# Substitutions in a minibinder against a PIN family toxin

The target is the putative toxin component of a toxin-antitoxin system, a member of the PIN family. Its site is a surface of helices and adjoining loops, met by an 85-residue minibinder.

Target sequence: MRVVLDTNLLVSAFVFPGGPPESVYRRVLDGSLTLIVSRPLLAELGRVLTGKFGWEASYAEEVLAQLLRVGDLVEPQQRVDDVHDDPADNRVLEAAAEGDADMIVSGDRHLRRLGSWRGVPVLDPAAFLDELT

Starting binder sequence: DNNPGLNVTLEDFFMRIAEIADANPELDVEGIADLFRDAYERYAGWGGDASLEELERVKRELLADPRVTDIQKEALERFVREVAQ

The predicted pose of the binder on its target:
């Protein structure tokens, strides 16, 4: 199964362990899921970890390197502009399109409101884990 | 077949914010309150008990915790008042 995880999900997995976001990330690490990544999404993650949560740059870089090793890096060729209120959500959607995602996992209300996008379902982390069982 | 087993509580989230605030001494009361708000919203989005009753209970726990600094306590009280309005 190929998934895109939004930046806030990954932040939650790394900063607030013990919940659904970390459980989803563990499924990437054990090979159950193929994580789709893009450079814009990785750059945003690095900025949030170091800027908002005070992580050392070297530690954030190690996490980004891990994501590059375990993930499938895609280069979106077409810009998506379907979410007008939050351009960052469009970076999730364009990665999903380029990477042939089966699912988008996100807690973001703008993305969740879509329900699905171009036939790709959008689920929050807890709902996604429930469907895996 | 993952057995997650770990109970994640709002208290766990807020203690993590206290740790982050300790590591970032330049944050003022408003900045720390913003971190508590972010943690609360994430916890609620995970389906955690984000009721006002639970929030008040967790506030009382952190206000009594010697690891939580005075500025962090002020920030937490400010955030909880915001929710209670």
């Amino acid at each position: 199964m190929r998934v895109v995880l939004d930046t806030n999900l990954l932040v939650s997995a790394f900063v607030f362990p013990g919940g659904p976001p970390e459980s989803v990330y563990r499924r990437v690490l054990d090979g159950s899921l193929t994580l789709i990544v893009s450079r814009p999404l990785l750059a945003e993650l690095g900025r949030v970890l170091t800027g908002k949560f005070g992580w050392e740059a070297s530690y954030a870089e190690e996490v980004l390197a891990q994501l590059l090793r375990v993930g499938d890096l895609v280069e979106p060729q077409q810009r998506v502009d379907d979410v007008h209120d939050d351009p960052a959500d469009n970076r999730v959607l364009e990665a999903a399109a380029e990477g042939d995602a089966d699912m988008i996992v996100s807690g973001d209300r703008h993305l969740r409101r879509l329900g699905s996008w171009r036939g790709v379902p959008v689920l929050d982390p807890a709902a996604f884990l429930d469907e895996l069982t | 077949d993952n057995n997650p087993g770990l109970n994640v509580t709002l208290e766990d989230f807020f203690m993590r914010i206290a740790e982050i605030a300790d590591a970032n001494p330049e944050l003022d009361v408003e900045g720390i309150a913003d971190l508590f708000r972010d943690a609360y919203e994430r916890y609620a989005g995970w389906g955690g008990d984000a009721s006002l009753e639970e929030l008040e209970r967790v506030k009382r726990e952190l206000l009594a915790d010697p690891r939580v600094t005075d500025i962090q306590k002020e920030a937490l009280e400010r955030f909880v008042r915001e929710v209670a309005q």

The site includes the target's stretch from Asn8 to Pro21, with Phe16 in a loop, and a second patch around Lys52 and Phe53. All structures and outcomes here come from computation, not experiment. Each mutant is made from the running best, initially the starting binder, and compared with it.

1. Asp38, in the binder's second helix, forms a salt bridge with target Lys52. What does tryptophan in place of Asp38 do? Result: The mutant is predicted to bind worse and is set aside. Its pose is uncertain, but losing the charge pair is a likely cost.

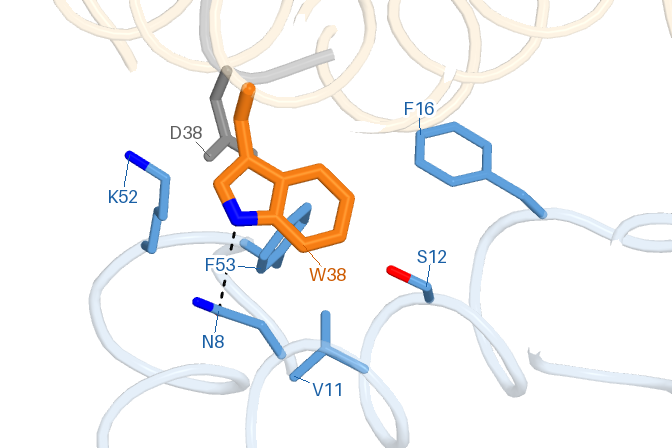
Tryptophan in place of Asp38 near target Phe16, Lys52 and Phe53, with the old side chain gray, the new one orange and target residues blue. Only one of the repeated predictions is pictured each time, with dashes for its possible hydrogen bonds; some don't hold up in repeat predictions, and the text doesn't count them.

2. Ile20, in the binder's first helix, touches target Phe53, while Leu35, in the second, touches target Lys52 and Phe53. How does methionine in place of Ile20 fare with proline in place of Leu35? Result: The pair comes out far behind in the prediction, with no reliable pose. Proline may disrupt the helix, though the two effects cannot be separated.

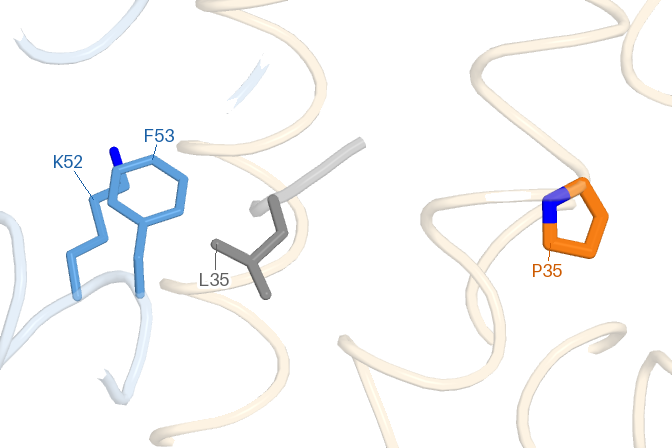
Proline in place of Leu35, overlaid on the earlier pose beside target Lys52 and Phe53.

3. Trp46, in the binder's second helix, lies against target Ser12, Phe16, Gly19, Pro20 and Pro21. What follows from threonine in place of Trp46? Result: Predicted binding is far worse. The mutant cannot be placed with confidence; threonine is probably too small to cover the same surface.

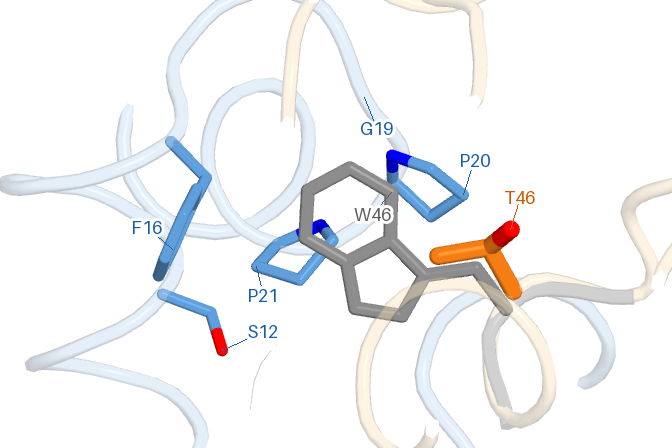
Threonine in place of Trp46, overlaid on the earlier pose near target Ser12, Pro20 and Pro21.

4. Asn24, in a binder loop, only grazes target Phe53 and Gly54. What happens with arginine in place of Asn24? Result: This mutant is predicted to bind better and becomes the running best. Arg24 hydrogen-bonds to the backbone of target Gly51 and Lys52 and rests against Lys52 and Gly54. Its greater reach probably lets it engage a patch that asparagine scarcely meets.

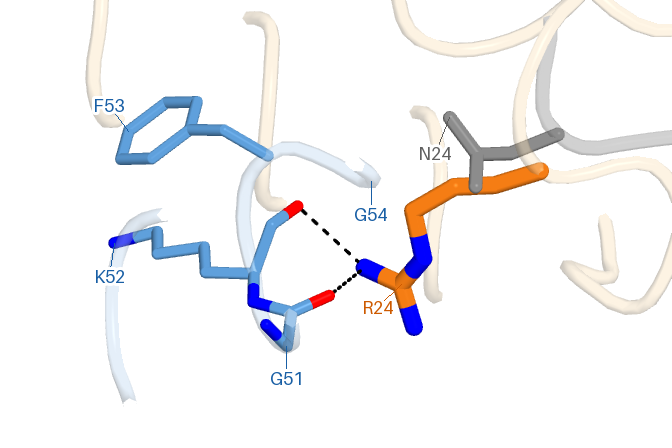
Arginine in place of Asn24, with target Gly51 through Gly54.

5. Phe13, in the binder's first helix, contacts target Phe16. What is the effect of methionine in place of Phe13? Result: The mutant comes out ahead in the prediction, and Met13 is carried forward. It touches the same Phe16, so the contacts alone do not explain the gain. A flexible chain may fit the ring more comfortably.

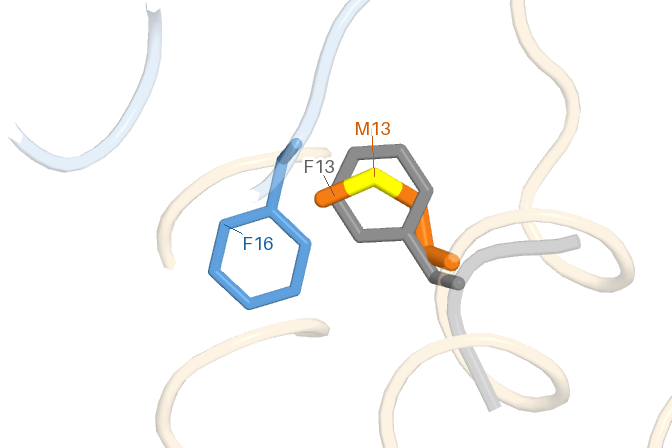
Methionine in place of Phe13, beside target Phe16.

6. Binder Trp46 now covers target Ser12, Gly19, Pro20 and Pro21. How does serine in place of Trp46 compare? Result: It is predicted to bind far worse. Ser46 makes no lasting contact, and new packing by binder Leu35 on target Phe53 and binder Arg42 on target Val11 does not compensate. The glycine and proline surface seems to need a broad partner.

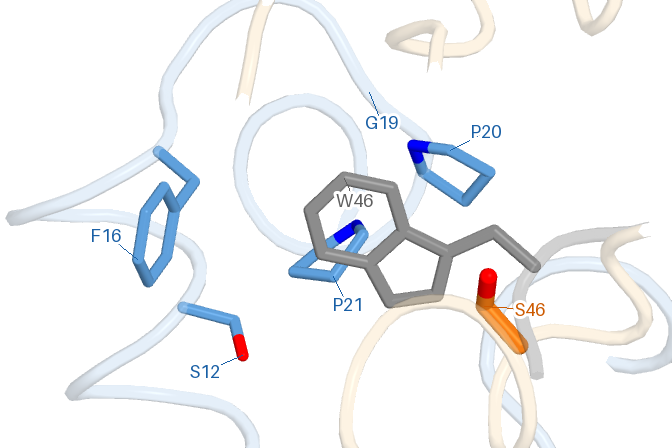
Serine in place of Trp46, with target Ser12, Gly19, Pro20 and Pro21.

7. Arg42, a helical turn from Trp46 in the binder, hydrogen-bonds to target Asn8 and Ser12 and leans on Phe16. What about serine in place of Arg42, plus tyrosine in place of Trp46 against the target's prolines? Result: The mutant falls far behind in the prediction. Ser42 bonds only to Ser12, while Tyr46 keeps target Ser12, Pro20 and Pro21 but loses Gly19. Either smaller side chain could be responsible.

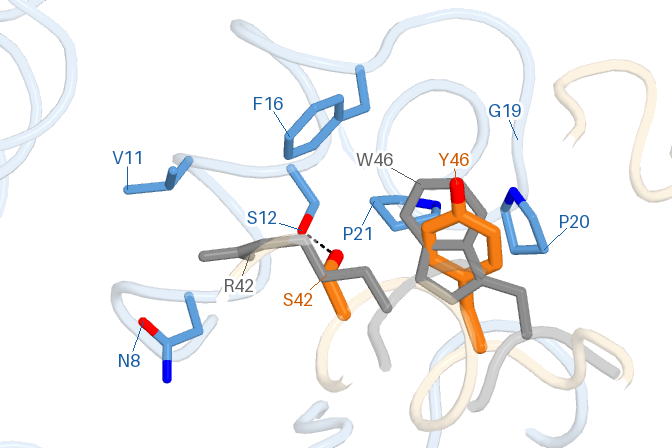
Serine in place of Arg42 and tyrosine in place of Trp46, near target Asn8, Ser12, Phe16 and Pro20.

8. Binder Arg24 bonds to the backbone of target Gly51 and Lys52. What does tyrosine in place of Arg24 bring? Result: The mutant is predicted to bind far worse and has no dependable pose. A rigid, bulky ring may fit poorly where arginine can bend.

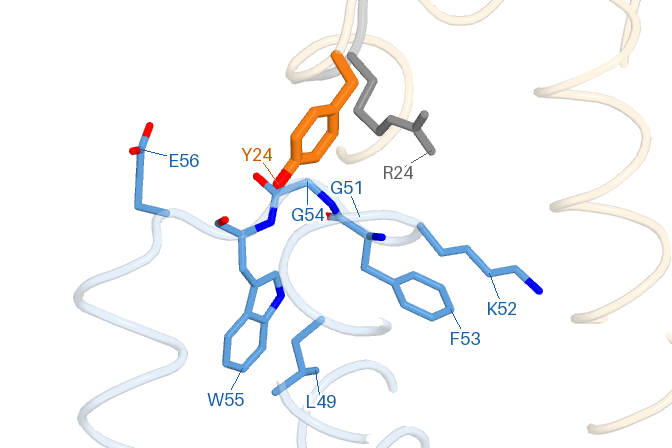
Tyrosine in place of Arg24, overlaid on the earlier pose near target Gly51 through Trp55.

9. Arg16, in the binder's first helix, hydrogen-bonds to the backbone of target Val15 and touches Phe16. How does leucine in place of Arg16 fare? Result: It comes out far behind in the prediction. Leu16 retains Phe16 but cannot make the bond, and binder Ile20 loses target Phe53. The position may prefer a long, positively charged side chain.

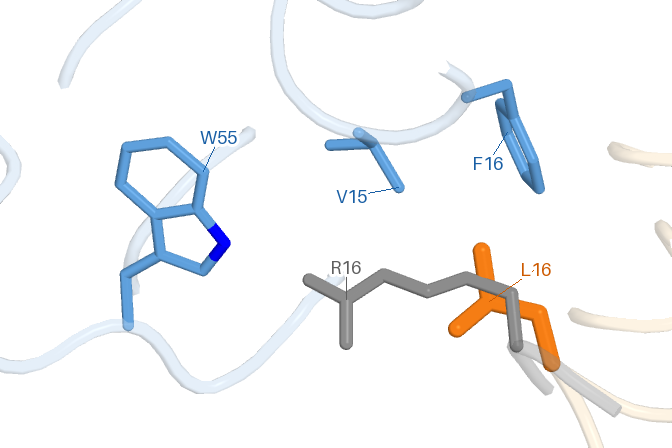
Leucine in place of Arg16, with target Val15, Phe16 and Trp55.

10. Ala39, in the binder's second helix, sits against target Phe16. What happens with tryptophan in place of Ala39? Result: Binding is predicted to be far worse, and no trustworthy pose emerges. With several binder side chains already around Phe16, there is probably no room for so large a ring.

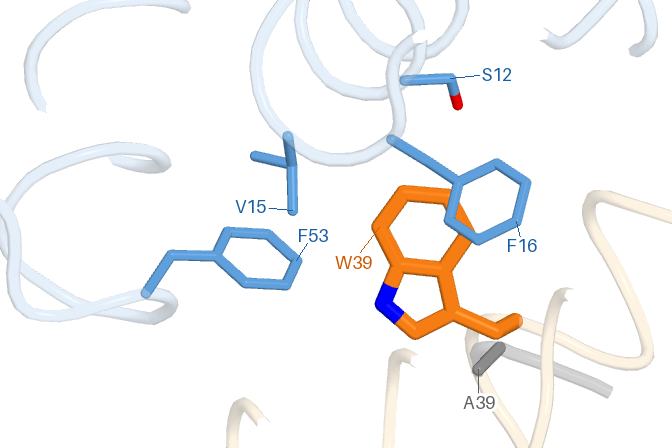
Tryptophan in place of Ala39, near target Ser12, Val15, Phe16 and Phe53.

11. Ala23, in the binder's first helix, has no consistent contact with the target. What does arginine in place of Ala23 do? Result: The mutant is predicted to bind better and takes over as the running best. Arg23 hydrogen-bonds to the backbone of target Phe53 and Gly54, apparently spanning a gap that alanine cannot.

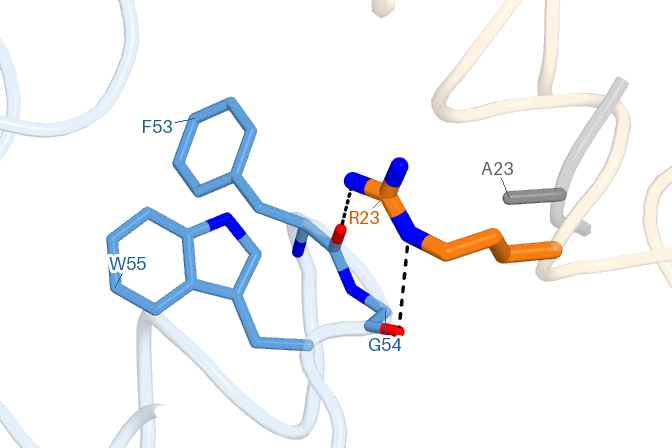
Arginine in place of Ala23, with target Phe53, Gly54 and Trp55.

12. Binder Leu35 touches target Lys52, and binder Ala39 touches target Phe16. How does valine in place of Leu35 combine with isoleucine in place of Ala39? Result: The pair comes out behind in the prediction. Ile39 keeps Phe16, but Val35 has no stable contact, and first-helix contacts rearrange. Lost reach at 35, crowding at 39 or the lower helix propensity of beta-branched residues could each contribute.

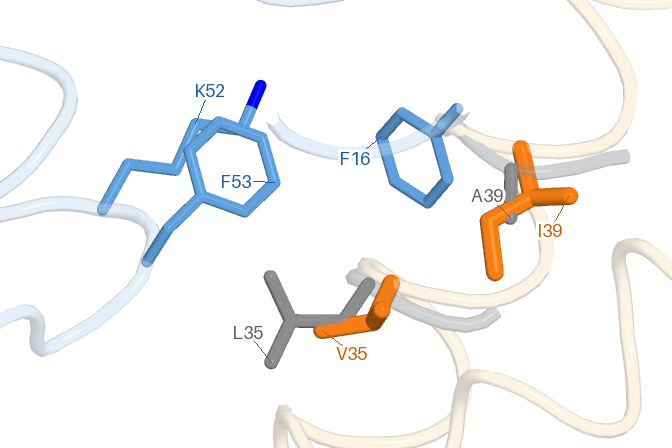
Valine in place of Leu35 and isoleucine in place of Ala39, with target Phe16, Lys52 and Phe53.

13. Binder Arg24 still bonds to the target backbone at Gly51 and Lys52. What follows from leucine in place of Arg24? Result: The prediction is about level, and arginine stays. Leu24 lies against target Phe53 and Gly54, suggesting that nonpolar packing can stand in for the hydrogen bonds, at least with binder Arg23 present.

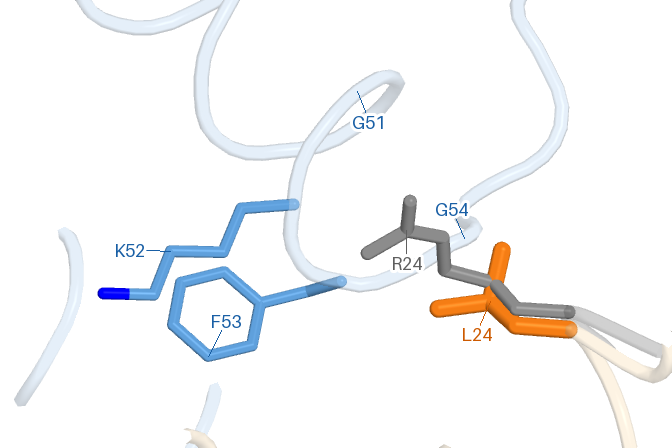
Leucine in place of Arg24, beside target Gly51 through Gly54.

14. Binder Ile20 meets target Phe53, and binder Arg24 meets target Gly51, Lys52 and Gly54. What about leucine in place of Ile20 with proline in place of Arg24? Result: This mutant is predicted to bind far worse. Leu20 only brushes target Val15, Phe53 and Trp55, Pro24 makes no lasting contact, and binder Arg23 loses its bond to Phe53. Either substitution could loosen this patch.

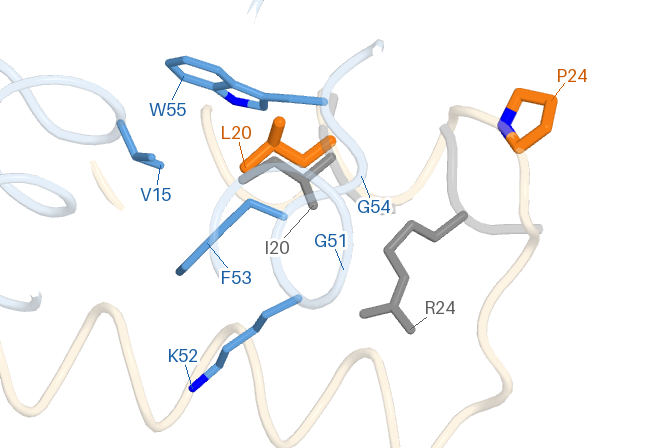
Leucine in place of Ile20 and proline in place of Arg24, near target Val15 and Gly51 through Trp55.

15. Binder Asp38 pairs with target Lys52. What is the effect of glutamate in place of Asp38? Result: It comes out behind in the prediction. The salt bridge survives, but binder Arg42 loses its bond to the backbone of target Asn8 and is no longer close to Lys52. The longer acid may displace this neighboring arginine.

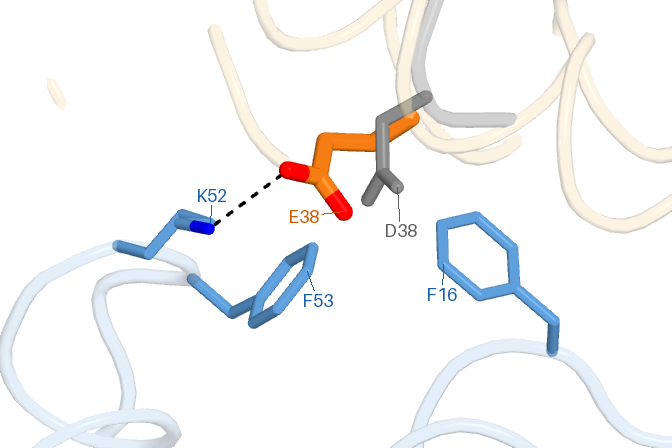
Glutamate in place of Asp38, with target Phe16, Lys52 and Phe53.

16. Binder Ile20 rests on target Phe53. How does phenylalanine in place of Ile20 compare? Result: Predicted binding is far worse. Phe20 contacts target Val15 and Phe16 instead, while binder Arg23 loses its bond to Phe53 and binder Arg24 its packing against target Lys52. The larger ring seems to unsettle its neighbors.

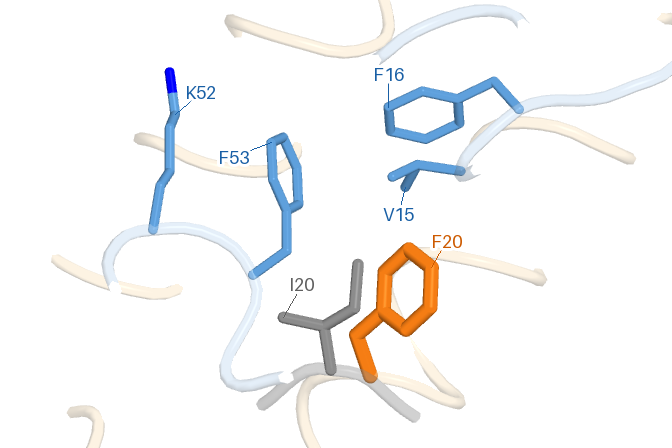
Phenylalanine in place of Ile20, among target Val15, Phe16, Lys52 and Phe53.

17. In the running best, binder Arg16 and Ile17 both touch target Phe16, and Arg16 no longer bonds to target Val15. What happens with lysine in place of Arg16 and valine in place of Ile17? Result: The pair comes out ahead in the prediction, and both are kept. Lys16 stays against Phe16, while Val17 only skims it. Lysine preserves the charge that leucine lacks, but the contacts do not explain the gain, and neither substitution can be credited alone.

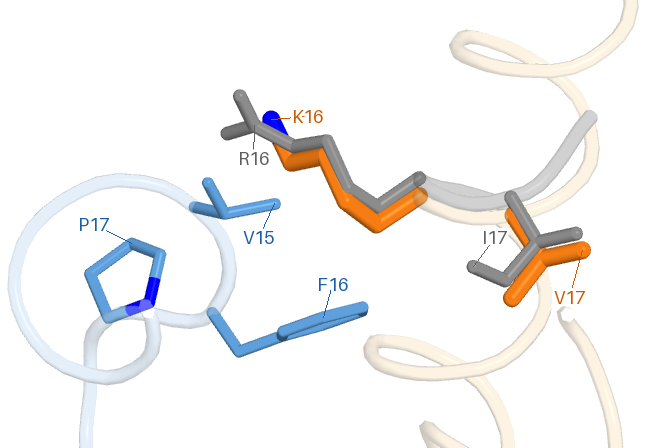
Lysine in place of Arg16 and valine in place of Ile17, with target Val15, Phe16 and Pro17.

18. Binder Arg23 now bonds to the backbone of target Phe53. What does leucine in place of Arg23 do? Result: The mutant is predicted to bind about as well, and the running best is unchanged. Leu23 rests against target Gly54, which may offset the lost bond.

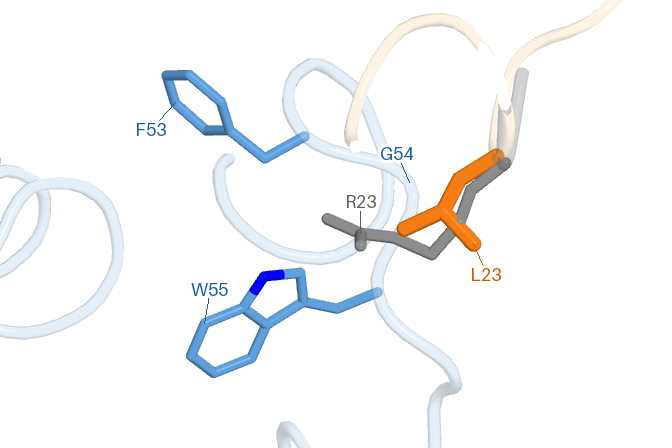
Leucine in place of Arg23, near target Phe53, Gly54 and Trp55.

19. Binder Arg24 reaches target Gly51, Lys52 and Gly54. How does alanine in place of Arg24 fare? Result: It is predicted to bind worse and is not kept. Ala24 has no consistent contact, probably being too short to offer either arginine's bonds or leucine's packing.

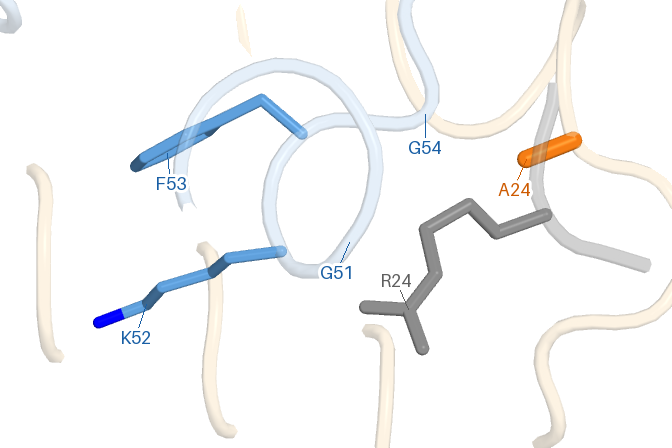
Alanine in place of Arg24, with target Gly51 through Gly54.

The best design overall is mutant 17, which differs from the start by Met13, Lys16, Val17, Arg23 and Arg24. It is predicted to bind far better than the starting binder, and its interface is modelled with confidence.

Final binder sequence: DNNPGLNVTLEDMFMKVAEIADRRPELDVEGIADLFRDAYERYAGWGGDASLEELERVKRELLADPRVTDIQKEALERFVREVAQ

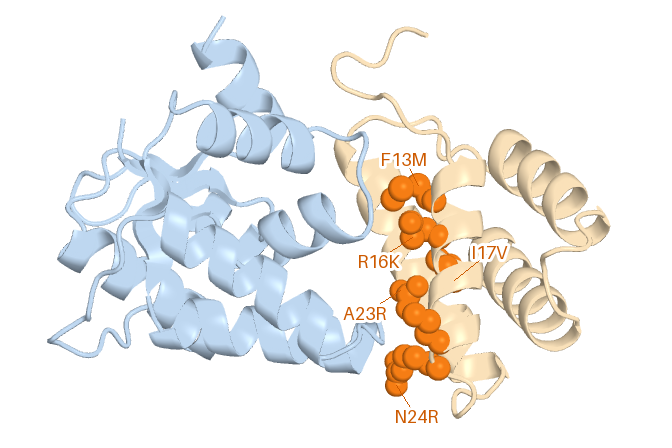
The final complex, with the target pale blue, the binder pale orange and side chains that differ from the start as orange spheres.

The predictions favor a binder that surrounds target Phe16 without crowding it: methionine at 13, a long positive side chain at 16 (lysine, tested only alongside Val17) and a small alanine at 39. They favor the broad ring of binder Trp46 over target Gly19 to Pro21. Binder Arg42 supplies hydrogen bonds to target Asn8 and Ser12, though it is never varied alone, and the binder's untested Asn7 and Val8 lie against target Gly18.

Around target Lys52 and Phe53, the predictions favor the binder's Ile20 and Leu35 for packing and its short Asp38 for the salt bridge. Binder positions 23 and 24 need enough reach to meet the target, through arginine's hydrogen bonds to the backbone or, about equally in single substitutions, leucine's packing. The choices to avoid are small residues at 46, aromatic rings at 20, 24, 38 or 39, leucine at 16, alanine at 24 and glutamate at 38. Proline at 24 or 35 is also suspect, although each appears only alongside another substitution.